Binder replacements at the interface with an Scr1 family antitoxin-like regulator

The target is an Scr1 family TA system antitoxin-like transcriptional regulator from an unclassified Streptomyces.

Target sequence: MTTASPSSSAQGAREALAVRLQHLRKDAGLTGKELSARCGWHPAKTTRIQKGAVLPSDAAIRTWCTACGADDQADDLIATARAVDSMYLEWRRLHQGGMRQAQQDWYALHERTRVCRVYVSSLPPGFLQTPAFATALMEQITAFQGTPDDVAEAVAARVARSRFLYEGGHRFVVLVEESVLRYRTAGSDTMRGQLRRLLAVMPLASVSLAARSTCKPFGRKTRRCRCGQTCGTALSPSR

Starting minibinder sequence: MSDTLLIVEDFGPPYRAELVFELDEETDRARLVEAMNAGNGPFPPPPHSVDMSFDELGKLLESSPALRDAMKEWMELEKER

Every structure and effect described here is a prediction, and none rests on a binding measurement.

The first mutant combines T4S, E9R and M36I, with the predicted outcome of a more stable complex. In the binder's first strand, S4 keeps threonine's contact with target V115 and adds a hydrogen bond to target R117. R9 preserves the backbone pairing with target Y119 and S121, while I36, in the third strand, gives up methionine's contact with target W91. The binder also shifts, so no single replacement can be credited. This mutant becomes the baseline, the best design so far.

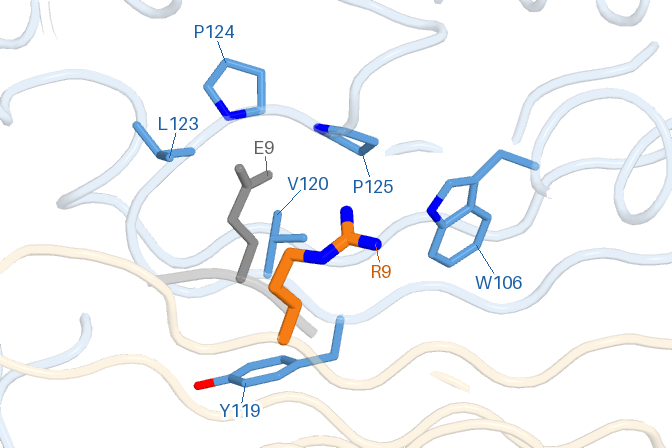
E9R near target W106, Y119 and V120, with the old side chain gray, the new one orange and target residues blue. Here and below, any dashes link polar atoms that lie close in one sampled model; only those that persist from model to model count as bonds in the text.

The V8P and E80R mutant should bind far less tightly than the baseline. Both original residues only graze the target, at Y119 and R239 respectively, yet the mutant cannot be placed reliably. Proline lacks an amide hydrogen and may distort the first strand, although E80R could also contribute. Both are discarded.

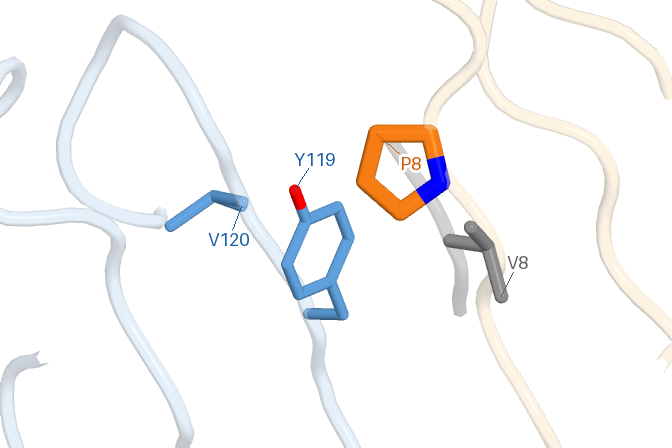
V8P, overlaid on the baseline pose, beside target Y119 and V120.

According to the model, D3Y with S4H probably lowers affinity sharply. In the baseline, D3 pairs through its backbone with target R114 and V115, and S4 hydrogen-bonds to target R117. The mutant has no dependable binding position, perhaps because two rings fit poorly at the start of the strand, and it is dropped.

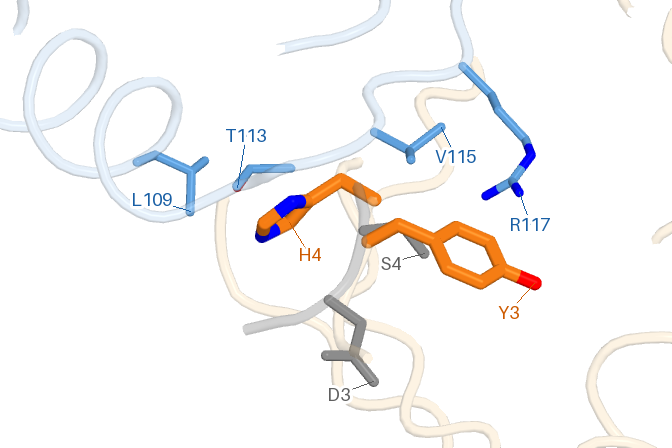
S4H and D3Y, overlaid on the baseline pose, with target L109, T113, V115 and R117.

With S2Q, D3W and P14W, the interface is likely worse than that of the baseline. Loop residues S2 and P14 have little or no target contact to lose, whereas D3 belongs to the strand pairing. The mutant's placement is again uncertain. A second setback involving an aromatic residue at position 3 suggests, without proving, that bulk is unwelcome there. The baseline stands.

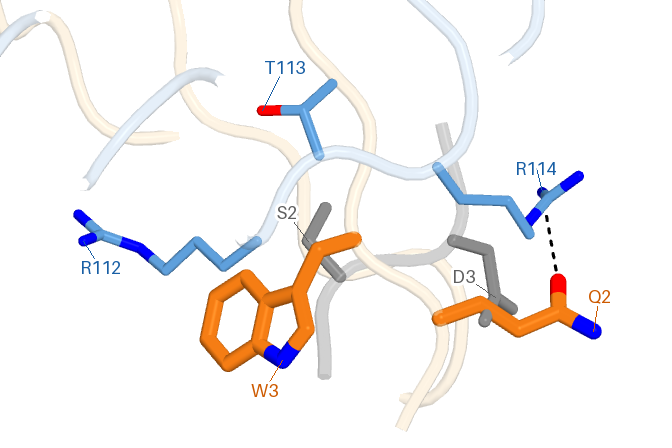
D3W and S2Q near target R112, T113 and R114.

If V8I and D10N are made, binding is likely to be better. I8 brushes target Y119 just as valine does, while N10 trades aspartate's hydrogen bond to target S121 for contact with Y119. As the binder shifts, its R9 gains a backbone hydrogen bond to S121 and its I36 meets target L89 and R93. The benefit may come from this reseating, and both replacements enter the baseline.

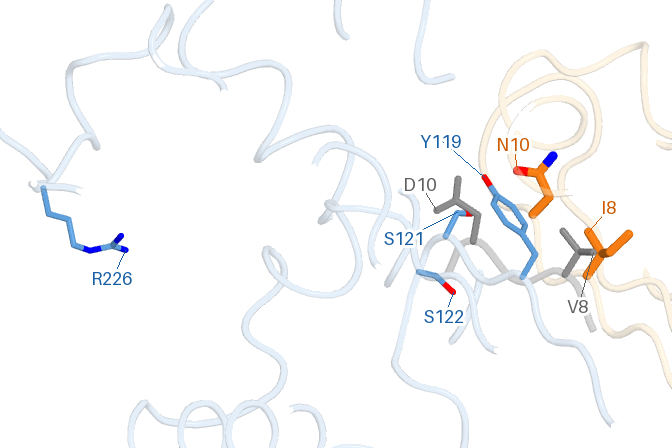
D10N and V8I with target Y119, S121, S122 and R226.

Under L5I and R9L, the complex is expected to stay about as strong as before. Both positions lose their backbone pairing, and position 5 also loses its close fit against target L109, T113 and C116. However, the binder moves so that its L6 reaches L109 and T113 and its S4 pairs with target R114. These substitute contacts may offset the losses. Neither replacement is kept.

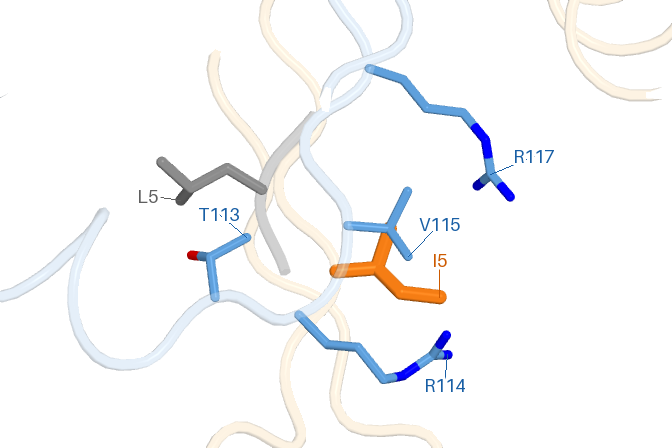
L5I, with the old binder overlaid on the new pose, beside target T113, R114, V115 and R117.

The predicted outcome of L5I with P13K is an essentially unchanged stability. Here I5 reproduces leucine's contacts with target L109, T113 and C116 and its backbone bonds to V115 and R117, so either aliphatic side chain appears to fit. In the loop, K13 loses proline's contact with target D58 and forms no lasting salt bridge. The baseline is retained.

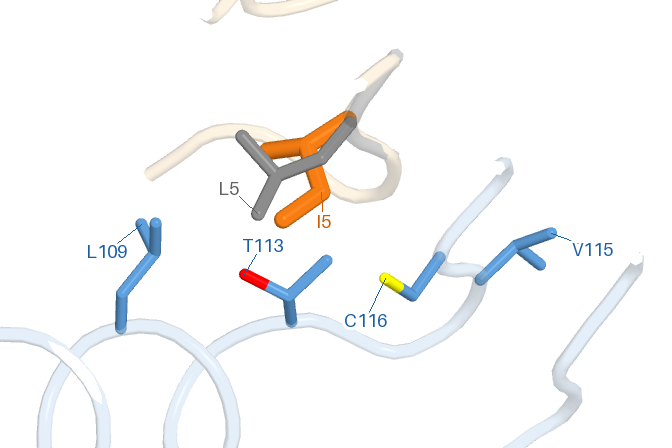
L5I among target L109, T113, V115 and C116.

The E34I, A70S and E73D mutant should bind much more weakly than the baseline. E34I removes the charge that pairs with target R93. In the binder's second helix, A70S puts a hydroxyl where alanine rests against target Y119, and E73D shortens a side chain lying on target L175. Any of these could matter, but no trustworthy arrangement emerges to distinguish them, and all are rejected.

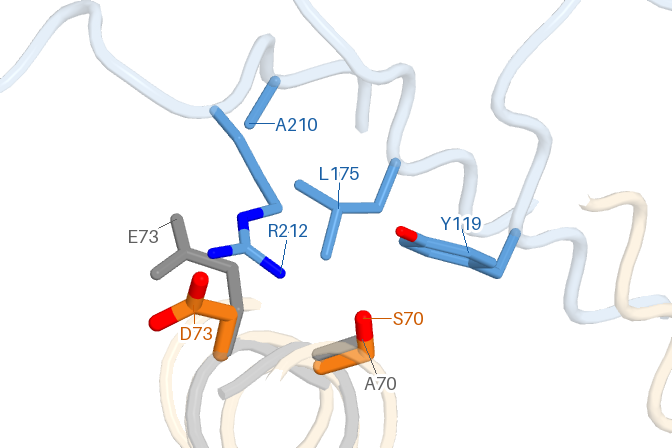
E73D and A70S, overlaid on the baseline pose, with target Y119, L175, A210 and R212.

In the model, the combination of L6I, D55E and E73R probably boosts affinity. I6 has less contact with target R117 than leucine does, and position 55 stays clear of the target. R73 still lies against target L175, suggesting that side-chain length matters more there than charge. Binder I7 gains contact with target C116 in the shifted pose, but other contacts disappear, leaving the gain largely unexplained. All three are carried forward.

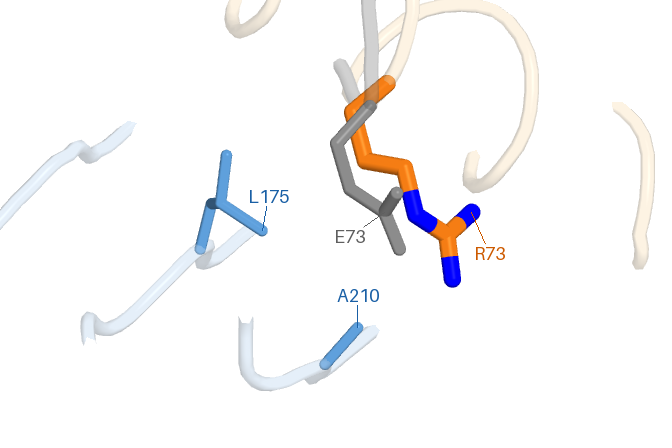
E73R beside target L175 and A210.

With S2T and R9A, the interface is likely about equal to that of the baseline. T2 forms backbone hydrogen bonds with target R112 and R114, which serine merely skims. A9 loses arginine's contact with target V120 and its unfavorable proximity to target R93, but still pairs with Y119 and S121. That pairing evidently needs no long side chain. The baseline does not change.

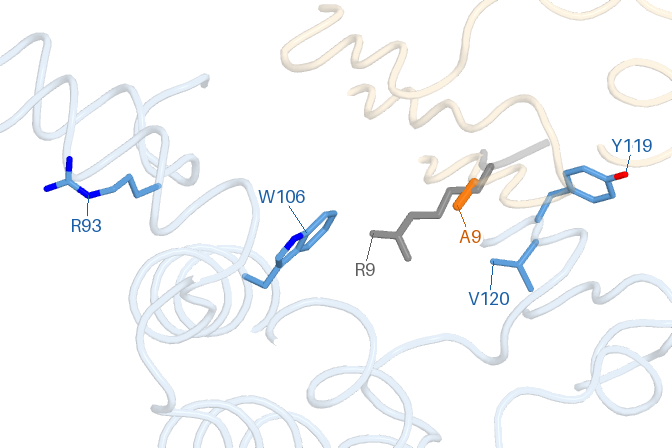
R9A with target R93, W106, Y119 and V120.

If S4D and S64D are made, binding is likely to be comparable. D4 stays against target V115 and adds a salt bridge to target R117, while loop position 64 makes no persistent contact before or after. The new ion pair may only repay the cost of desolvating its charges. Neither replacement is adopted.

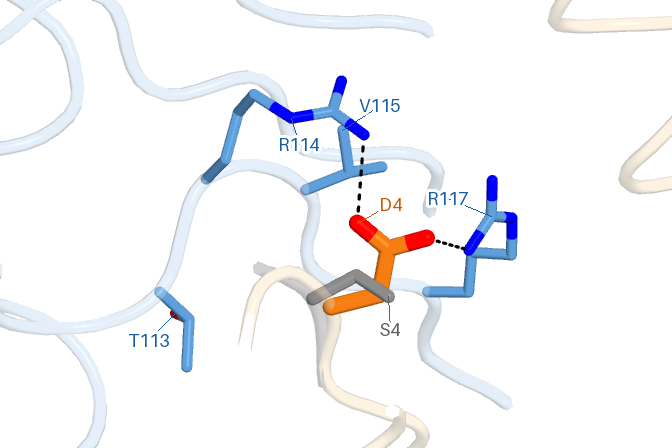
S4D near target T113, R114, V115 and R117.

Owing to L5I and N37T, the complex is predicted to strengthen. I5 again keeps leucine's contacts. In the third strand, T37 makes a backbone hydrogen bond to target R92 that the baseline lacks, and neighboring I36 settles against R92 and R93. Since both earlier L5I mutants are neutral, N37T is a plausible source, though it is never tested alone. Both join the baseline.

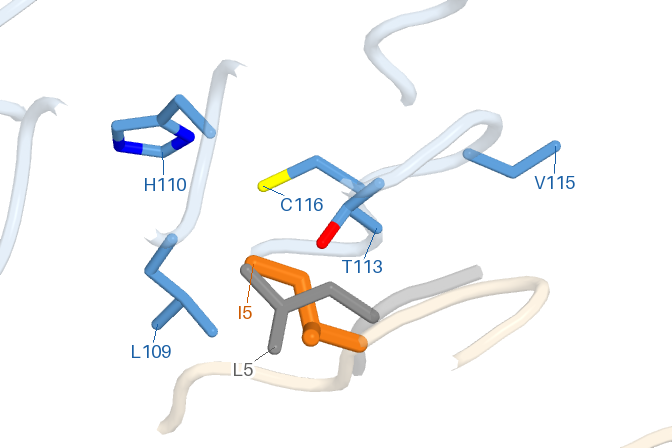
L5I with target L109, H110, T113, V115 and C116.

For I8K, F11Y and D69E, the predicted outcome is a strongly destabilized complex. The first strand slips by one residue, so K8 takes over the backbone pairing with target Y119 and S121 and lies against target W106 and V120. Y11 loses phenylalanine's contact with Y119 and finds no other partner. E69 keeps the salt bridge to target R212 but fits less closely against it. These losses may outweigh the gains at K8, and the mutant is set aside.

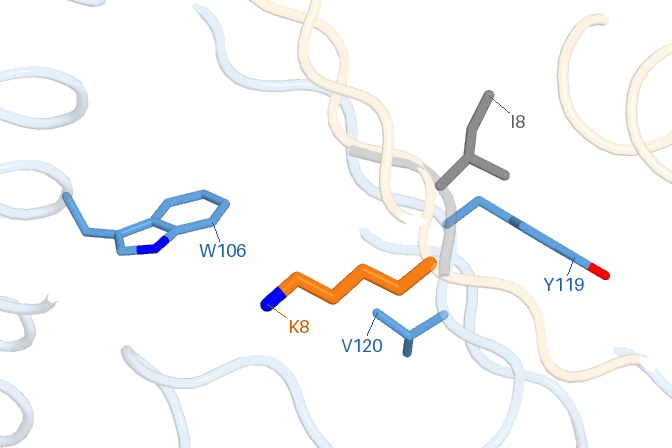
I8K, with the old binder overlaid on the new pose, near target W106, Y119 and V120.

The R16M, E22Q and E34L mutant should bind less tightly than the baseline. It removes salt bridges from binder R16 to target D85, binder E22 to target R112, and binder E34 to target R93. M16 finds target L123 as the binder moves, but this apparently cannot compensate for the lost charge pairing. The individual costs are unresolved, and none of the replacements is retained.

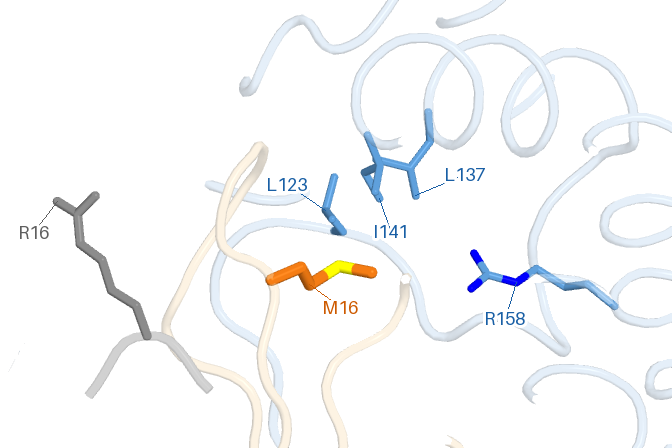
R16M, with the old binder overlaid on the new pose, near target L123, L137, I141 and R158.

According to the model, S2V, I8K, F11Y and R31K together probably raise affinity. V2 rests against target R112 and pairs with the backbone of R112 and R114, while position 31 remains off the interface. K8 again meets target W106 and pairs with Y119 and S121. This time Y11 has partners, forming backbone bonds with target D58, lying against R82, S121 and E177, and hydrogen-bonding to E177, plausibly through its hydroxyl. I8K and F11Y also occur in the much poorer D69E mutant, so their value appears to depend on the accompanying residues. All four are kept.

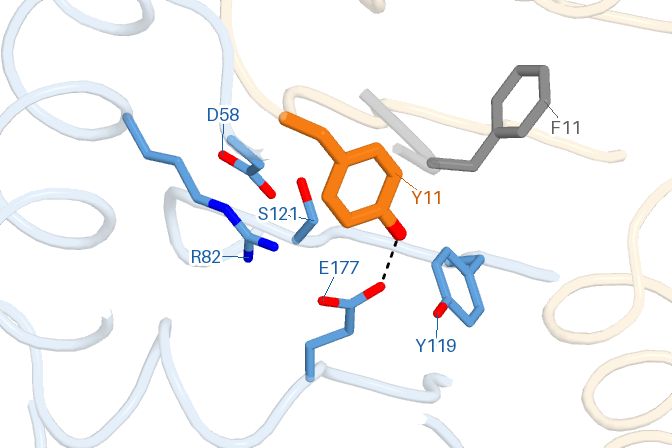
F11Y, with the old binder overlaid on the new pose, among target D58, R82, Y119, S121 and E177.

This last mutant is the best overall, with a confidently modelled interface and a predicted binding far better than that of the starting design.

Final sequence: MVDSIIIKRNYGPPYRAELVFELDEETDRAKLVEAITAGNGPFPPPPHSVDMSFEELGKLLESSPALRDAMKRWMELEKER

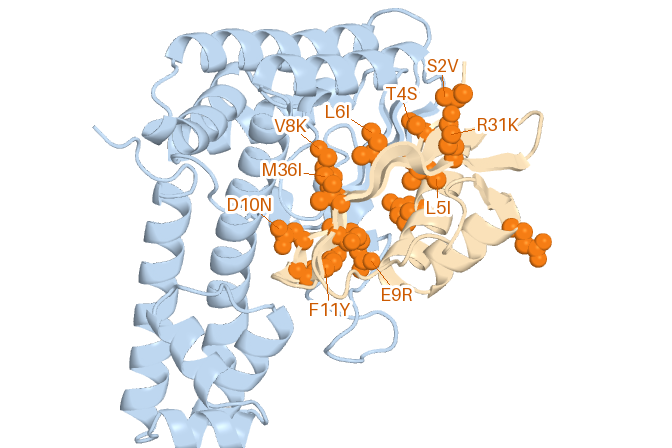
The final complex, with the target pale blue, the binder pale orange and side chains that differ from the start as orange spheres.

The predictions favor a binder that runs an extended strand along target residues R112 to S121, pairing in the final design through binder positions 2, 4, 6 and 8. Position 4 suits a small polar residue, while isoleucine at 6 and the aliphatic stem of lysine at 8 cover target W106, with I6 also reaching L109 and C116. At the far end, N10 and Y11 supply hydrogen bonds to target D85, S86 and E177.

The favored second helix has a compact A70 and the larger hydrophobic L67 and W74 against target Y119, L77 against target V173 and A210, and a long side chain at 73 over target L175. Around these contacts, acidic binder residues 3, 22, 34, 69 and 78 meet target arginines, and binder R16 meets target D85.

Although the combined replacements leave individual causes uncertain, the predictions argue against proline within the pairing strand, aromatic residues at position 3, and removing several salt bridges at once. They also disfavor a shifted strand that leaves position 11 without a partner.